Side-chain chemistry at the interface of a minibinder and Tre1

A surface that mixes charged groups, tyrosine rings and exposed backbone poses a problem of compensation: a binder must cover its nonpolar parts while making up for the water it strips from the polar ones. The site considered here is such a surface, on the TR mART core domain of Tre1, an NAD(+)--protein-arginine ADP-ribosyltransferase from Serratia proteamaculans. None of the binders described has been made or assayed, and all structures and binding effects are computed predictions.

The target sequence is: MTLAEAVGQEQAKVWTQTARANAEKNNAQLSTLLTDDQIGAIYGYTTNEGYTALNPALRGQTPLTPELEAFTGHVTDGLNKLPAYNGETYRGTTLPAHILEQNQIGGTVSDGGFMSTSAKTPFDGDVSISVRGNSGKQIDFLSKYKNEAEVLYPPNTRFEVINRIEQNGTTHLLYREIP

The starting minibinder, of 76 residues, is: MSEFEPVSEEELEEAKKLFYKAVEEMKEAHGIEEDVTEEDREEIEKAFKKAYKSGKRNQQAFDGLMSLLLYLFLNR

Structure prediction before any mutation:
């Protein structure tokens, strides 16, 4: 299933054209690694229309249709062609107490959806997560917000919680990717 | 100061609209007949505004609120 069949012809065209323009401006060499459907899908994921459709479905919150599976496939296939980012990345968030209770040292966590992180300084939040892994891919070169230094982890990447500290009302977590 | 460009109010409103669309899909998928309460809507508004003011992307507020609402609907 093409991206156009998955998300609609006009949407796929706008996403792909925008993604190519951004990638050519910011890193033309990386742009050549990706098909039109792959680069369009990665860019589309970063838009409000993209992540709000994909991540809830992948997390079992809304239905996962064949169209959303195809969209996910284009994103993951594209990410697999990009160089791995092996540096530490950061995610700031707010987690409900029952989810935060699952984040104990020695525990295993996995996100059914895509996990967006940043290679730059952590975001503010009640929960500050540092992520160490090798499945994350830098996608900032095609992003409207290249300064966010986004590193995107594919669905179902597994992490062990190797540290947890409570300080000044913030929970600090350290995730290490595991096979 | 955040090193990220602030999202526009238009993008914030779009994200909230898409959030409620996703909530309706979630309710249908899980057989949930309850509506989002006015109290829940106020908390949702606060969370999106907090993310906007802190320089966080709307995605982080979206992710947390979807998980919270599903838990509340299923566990009351």
């Amino acid at each position: 299933m093409t991206l156009a069949e998955a998300v609609g012809q006009e949407q796929a065209k706008v996403w792909t054209q925008t993604a190519r323009a951004n990638a050519e401006k910011n890193n033309a060499q990386l742009s050549t690694l990706l098909t039109d459907d792959q680069i369009g899908a990665i860019y589309g994921y970063t838009t409000n229309e993209g992540y709000t459709a994909l991540n809830p479905a992948l997390r079992g919150q809304t239905p996962l249709t064949p169209e959303l599976e195809a969209f996910t496939g284009h994103v993951t296939d594209g990410l697999n062609k990009l160089p791995a980012y092996n540096g530490e990345t950061y995610r700031g968030t707010t987690l409900p107490a029952h989810i935060l209770e699952q984040n104990q040292i020695g525990g295993t966590v996995s996100d059914g959806g895509f996990m967006s992180t940043s290679a730059k300084t952590p975001f503010d939040g009640d929960v500050s997560i540092s992520v160490r892994g090798n499945s994350g891919k830098q996608i900032d070169f095609l992003s409207k917000y290249k300064n966010e230094a986004e590193v995107l982890y594919p669905p179902n990447t597994r992490f062990e919680v190797i540290n947890r500290i409570e300080q000044n009302g913030t929970t600090h977590l350290l995730y290490r990717e595991i096979p | 100061m955040s090193e990220f460009e602030p999202v526009s109010e238009e993008e914030l409103e779009e994200a909230k609209k898409l959030f409620y669309k996703a909530v309706e899909e979630m309710k249908e998928a899980h057989g949930i007949e309850e509506d989002v309460t006015e109290e829940d809507r106020e908390e949702i508004e606060k969370a999106f505004k907090k993310a906007y003011k802190s320089g966080k992307r709307n995605q982080q507020a979206f992710d947390g609120l979807m998980s919270l609402l599903l838990y509340l609907f299923l566990n009351r």

The binder meets Tre1 mainly through its first and third helices. All mutations are in the binder, and each mutant is built on, and compared with, the best design so far.

(1) Carrying A22Q, G55P and K56L, the binder is predicted to attach to the target more firmly. In helix 1, Ala22 only grazes the target, whereas Gln22 hydrogen-bonds to the backbone of target Thr52. In helix 3, two positions without lasting contacts become engaged: Pro55 rests against target Tyr145 and Glu148, and Leu56 meets target Ser118, Phe123 and Glu148, bonding to the last through its backbone. The broader interface plausibly explains the gain, though no single mutation can be credited. All three are carried forward.

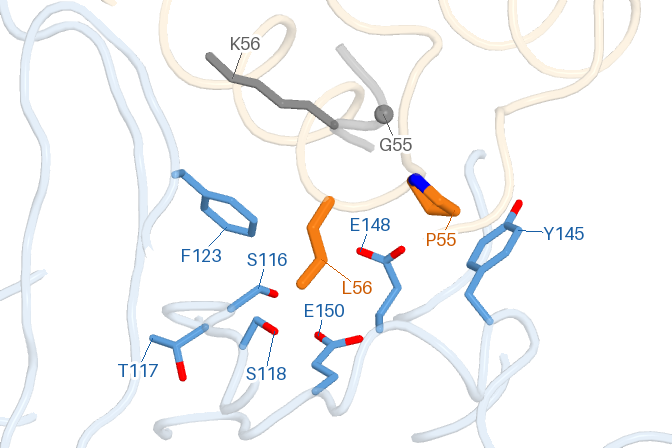
K56L and G55P near target Ser118, Phe123, Tyr145 and Glu148, with the old binder laid onto the new pose, old side chains in gray, new ones in orange and target residues in blue. In every panel, a dashed line is a polar contact in that particular model; the text follows the consensus of the predictions, so the two can differ.

(2) What Q22M and Q59Y produce is far weaker predicted binding. Gln59, in helix 3, hydrogen-bonds to target Tyr45 and Ser116 and lies against Tyr51. Tyrosine bonds to target Ser116 and Glu150 and touches more of the surface, but the binder shifts, suggesting that the ring does not fit the original arrangement. Met22 also gives up the bond to the backbone of target Thr52. Neither mutation is kept.

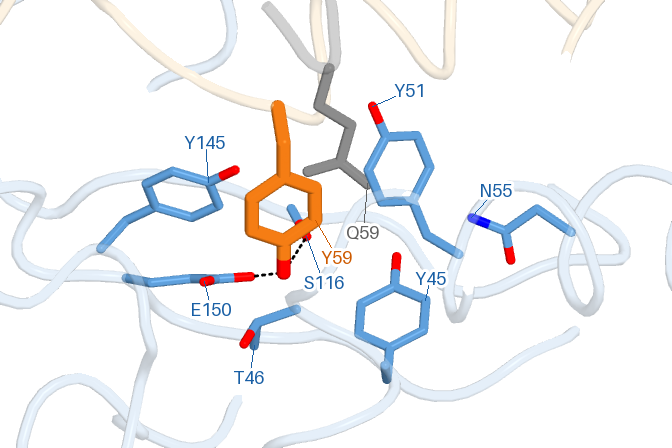
Q59Y among target Tyr45, Tyr51, Ser116 and Glu150.

(3) The pair A29V and P55K is worth a look, because it slightly improves modelled binding. In helix 1, Val29 retains alanine's contact with target Pro63 and adds Thr62. Lys55 keeps proline's partners, reaches target Thr46, bonds through its backbone to target Glu148 and forms a salt bridge with target Glu150. A positive charge seems well matched to this acidic patch, although valine may share the credit. This mutant becomes the best design so far.

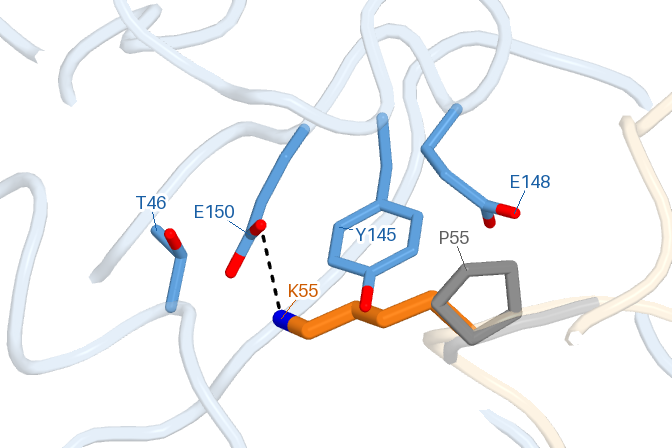
P55K beside target Thr46, Tyr145, Glu148 and Glu150.

(4) Adding V29N and G64D should leave binding about the same. Asn29 preserves valine's contacts and hydrogen-bonds to the backbone of target Gln61. In helix 3, Asp64 bonds to target Thr93, which glycine hardly reaches, but the binder's neighbouring Asp63 loses its salt bridge with target Arg91. That loss and the cost of dehydrating polar groups may cancel the new bonds. The mutant is set aside.

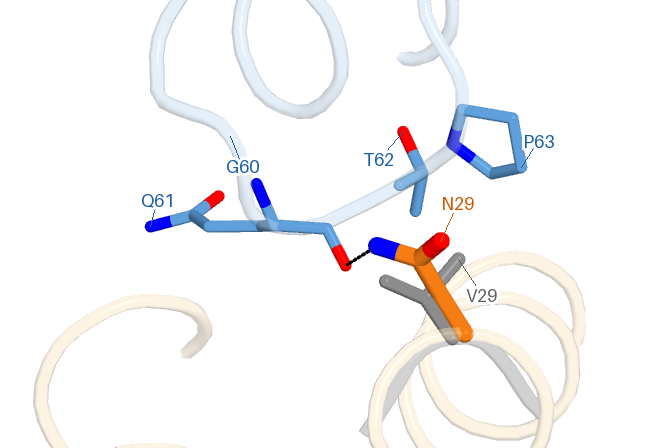
V29N beside the target loop from Gly60 to Pro63.

(5) With L12F, A15N and V29N, all in helix 1, the binder is expected to attach less firmly. Position 12 has no lasting target contact in either form. Asn15 bonds to target Asn48, which alanine only brushes, and Asn29 again bonds to the backbone of target Gln61. However, binder Glu11 loses its backbone bond to Asn48, and binder Phe4 leaves target Lys120 and Phe123. The new bonds may come at the expense of existing contacts, and the mutations are dropped.

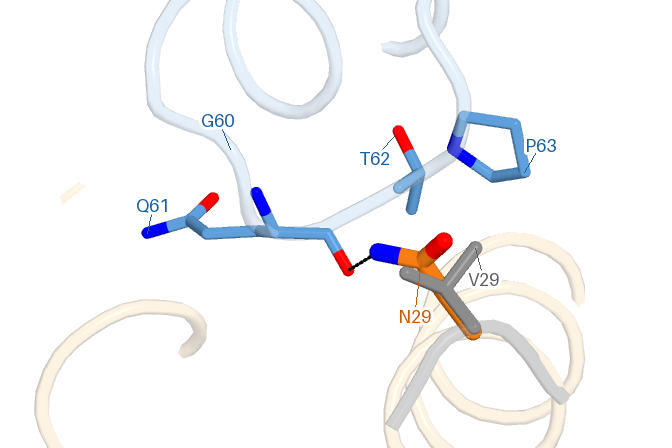
V29N with target Gln61, Thr62 and Pro63.

(6) What F4Y and Q59Y produce in the model is much weaker binding. In the binder's N-terminal loop, Tyr4 gains a hydrogen bond to target Thr121 but loses phenylalanine's contacts with Lys120 and Asn147. Tyr59 again trades the bond to target Tyr45 for one to Glu150, while binder Glu11 and Glu14 lose hydrogen bonds. Two large losses sharing Q59Y cast suspicion on the ring, despite its added contacts. The best design so far stands.

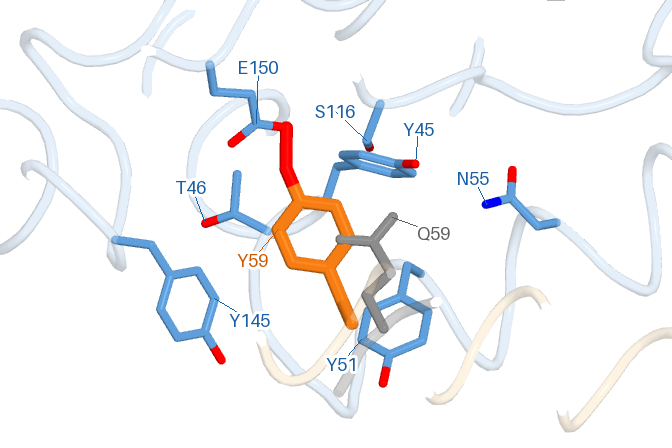
Q59Y with target Tyr45, Thr46, Ser116, Tyr145 and Glu150.

(7) The combination of K55P, G64D and S67E merits attention, because it impairs predicted binding. Asp64 bonds to target Thr93 and the backbone of Thr94. Further along helix 3, Glu67 exchanges serine's contact with target Pro96 for one with Ile99 and a bond to Gln61. Proline at 55, however, forfeits the salt bridge to target Glu150 and the backbone bond to Glu148, which probably outweighs these additions. None is retained.

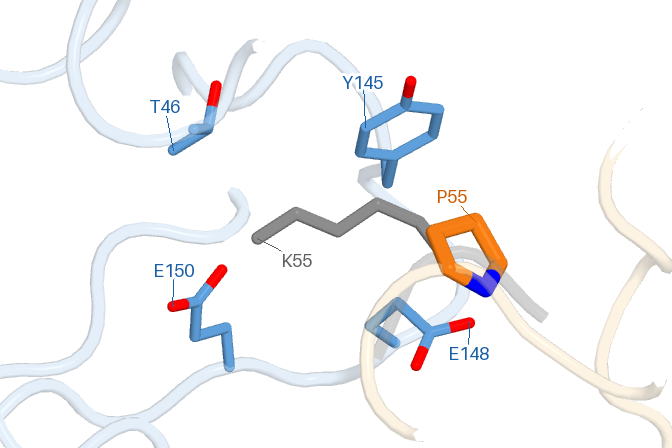
K55P near target Tyr145, Glu148 and Glu150.

(8) Adding K55G and R57N should make binding far weaker. Gly55 loses all of lysine's interactions and merely skims target Phe123. Also in helix 3, Arg57 lies against that ring, whereas Asn57 finds no stable partner. Binder Phe4 loses contacts too. Both new residues favor helices less than those they replace, which may compound the damage. The pair is discarded.

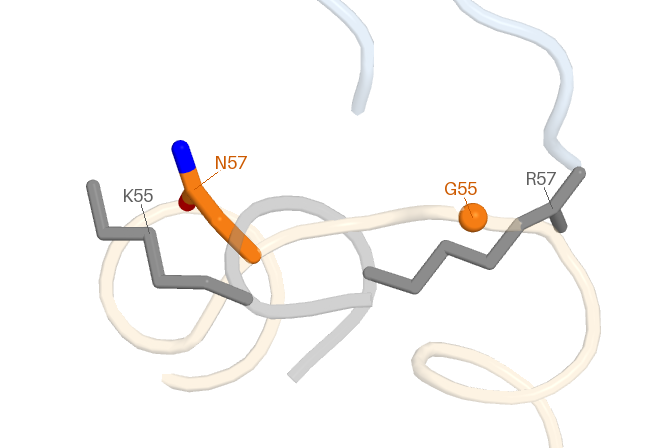
K55G and R57N, with the old binder laid onto the new pose and no target residue close enough to be drawn.

(9) Carrying K17E, Q59L and M66I, the binder is predicted to hold the target far less firmly. Position 17, in helix 1, stays out of contact. Leu59 remains against target Tyr45, Tyr51 and Ser116, without glutamine's hydrogen bonds. In helix 3, Met66 lies on target Pro56 and Gln61, but the shorter, branched isoleucine scarcely reaches the surface. Lost packing at 66, a poor fit at 59, or both could be responsible. The mutant is not kept.

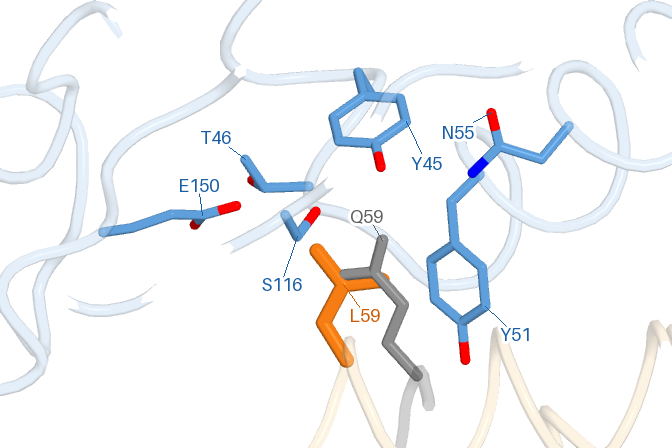
Q59L among target Tyr45, Tyr51 and Ser116.

(10) What E11D, Q59M and M66K produce is far weaker computed binding. No reliable pose emerges, so only the old contacts can guide interpretation. Shortening Glu11 in helix 1 may disrupt its links to target Asn48, Lys144 and Tyr145. Met59 cannot reproduce glutamine's hydrogen bonds, and Lys66 brings a charge to where methionine covers target Pro56. The cause remains unresolved, and all three are dropped.

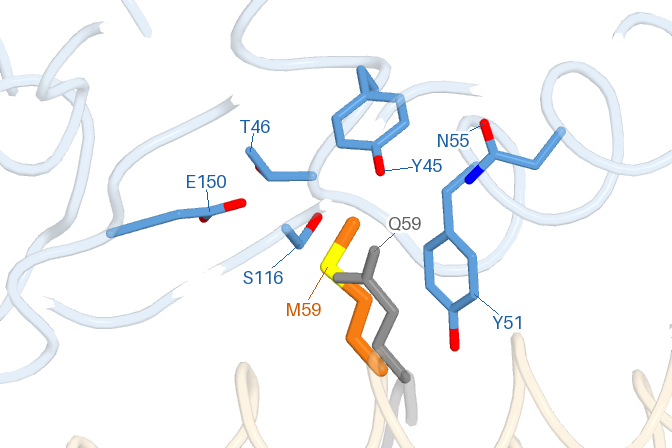
Q59M with target Tyr45, Tyr51, Ser116 and Glu150.

(11) The set E14K, A15N, V29N and K55P is worth examining, because it impairs modelled binding. In helix 1, Lys14 replaces glutamate's bond to target Asn48 with a salt bridge to Glu49. Asn15 bonds to target Tyr51, and Asn29 to the backbone of target Gln61. These gains apparently fail to offset the losses, which again include the bonds from Lys55 to target Glu148 and Glu150. The best design so far is unchanged.

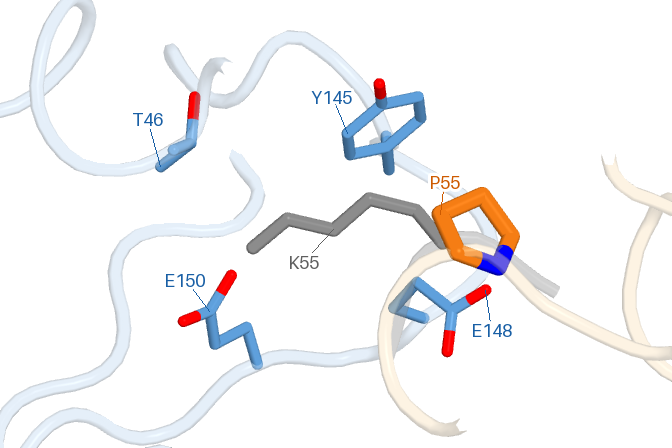
K55P with target Thr46, Tyr145, Glu148 and Glu150.

(12) Adding Q60M and S67F, both in helix 3, should make little difference to binding. Met60 touches target Arg91, Gly92 and Phe123 as glutamine does, but lacks its bond to the Gly92 backbone. Phe67 extends serine's contact with target Pro96 to Arg59 and Ile99. Added packing may roughly balance the lost bond, and neither mutation is adopted.

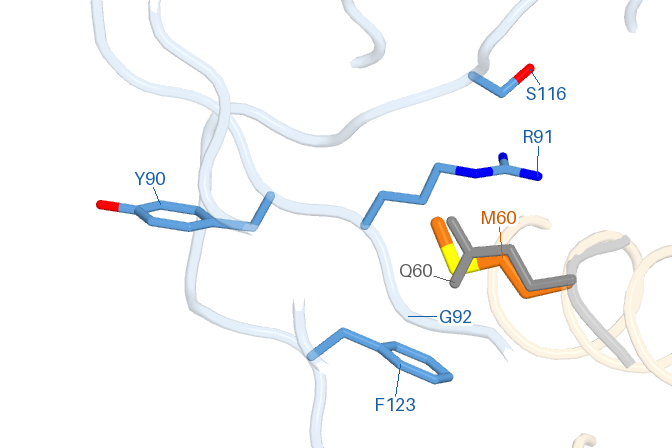
Q60M beside target Arg91, Gly92 and Phe123.

(13) Carrying Q59M and G64Q, the binder is expected to attach with about equal firmness. Met59 stays against target Tyr45, Tyr51 and Ser116 without hydrogen bonds, while Gln64 gains a bond to target Thr93 and rests on Thr94. Glutamine's bonds at 59 thus appear dispensable if the replacement is similarly slender and flexible, although Gln64 may be compensating. By inference, the loss in mutant 10 owes more to E11D or M66K. This pair is not carried forward.

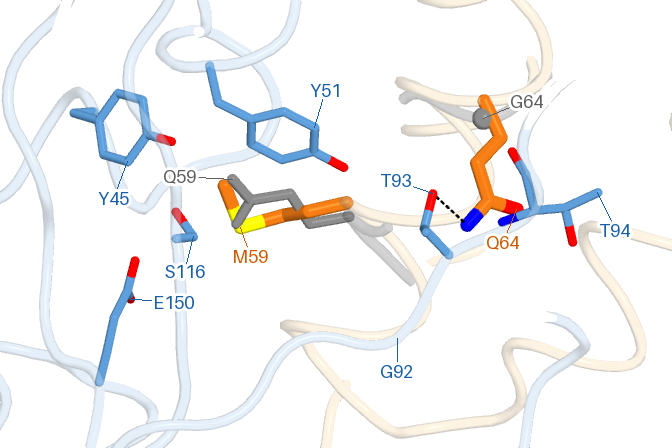
Q59M and G64Q with target Tyr45, Tyr51, Thr93, Thr94 and Ser116.

(14) What E25K, H30Y, Q60Y and R76K produce is slightly tighter predicted binding. Tyr60 keeps glutamine's contacts with target Arg91, Gly92 and Phe123, and bonds to the backbone of Ser116 instead of Gly92. A ring with a polar tip plausibly suits these cationic and aromatic neighbours. In helix 1, Tyr30 keeps histidine's bond to the backbone of target Gly60 but now only packs against Gln61. Lys25 touches target Thr62 as glutamate does, and terminal position 76 remains unengaged. The small gain cannot be apportioned, and all four are kept.

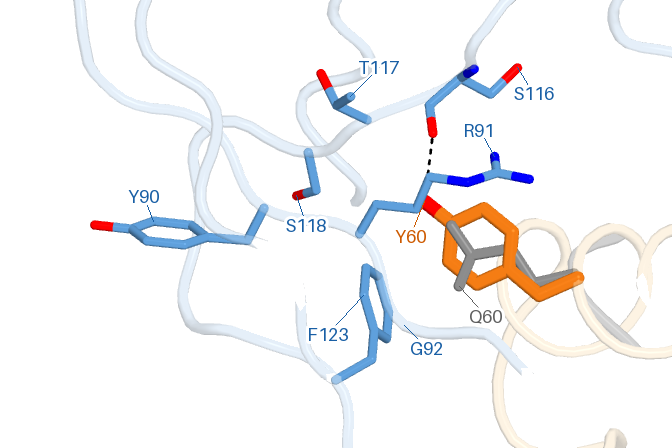
Q60Y among target Arg91, Gly92, Ser116 and Phe123.

(15) The set L56H, R57A, Q59W and F62Y deserves a look, because it severely impairs predicted binding. The original residues, all in helix 3, span much of the site: Leu56 meets target Ser118, Glu148 and Glu150, Arg57 meets target Phe123, and Phe62 covers target Tyr51, Thr52 and Pro56. The mutant cannot be placed with confidence, so its contacts are unknown. Crowding by tryptophan, where Gln59 bonds to target Tyr45 and Ser116, would agree with the Q59Y results, but any of the four may contribute. None is kept.

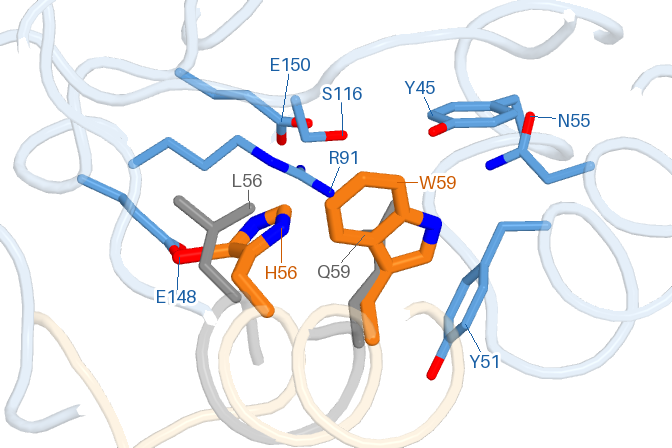
Q59W and L56H with target Tyr45, Tyr51, Ser116, Glu148 and Glu150.

(16) Adding E14K, L18N and K55S should make binding weaker. Lys14 again leaves target Asn48 to pair with Glu49. In helix 1, Asn18 bonds to target Asn48 but retains only the Thr52 part of leucine's packing. Ser55 preserves the contact with target Tyr145 and the backbone bond to Glu148, yet lacks the salt bridge to Glu150. This is consistent with a role for lysine's charge, though the helix 1 mutations may also matter. The mutant is set aside.

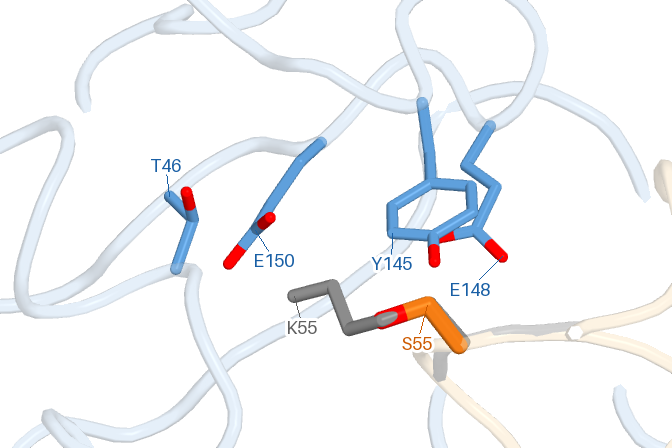
K55S beside target Tyr145, Glu148 and Glu150.

The best design overall is mutant 14, which differs from the start by A22Q, E25K, A29V, H30Y, G55K, K56L, Q60Y and R76K. It is predicted to bind far better than the starting design, through a confidently modelled interface.

Its sequence is: MSEFEPVSEEELEEAKKLFYKQVEKMKEVYGIEEDVTEEDREEIEKAFKKAYKSKLRNQYAFDGLMSLLLYLFLNK

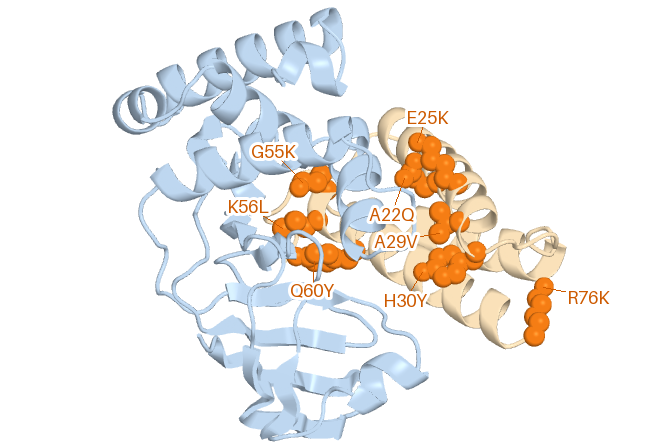
The whole final complex, with the target in pale blue, the binder in pale orange and the side chains that differ from the start as orange spheres.

Because the mutations come in groups, preferences at single positions remain inferences. In helix 3, the predictions favor lysine at 55 facing target Glu148 and Glu150, with leucine at 56 and arginine at 57 packing alongside. They favor a slender, unbranched residue at 59, either glutamine or possibly methionine, and tyrosine at 60 near target Arg91 and Phe123. The modelled interface also rests on nonpolar Phe62 and Met66 over target Pro56, and on Asp63 paired with target Arg59 and Arg91.

In helix 1, the favored design has Glu11 paired with target Lys144, Leu18 and Gln22 on target Thr52, and Val29 and Tyr30 against the target loop from Gly60 to Pro63. The predictions argue against large rings at 59, removal of the lysine at 55 and, less certainly, branched or charged replacements for Met66. Mutants that add hydrogen bonds at binder positions 15, 29 or 64 show no net predicted gain, which suggests that a new polar contact here must first repay the water and the existing contacts it displaces.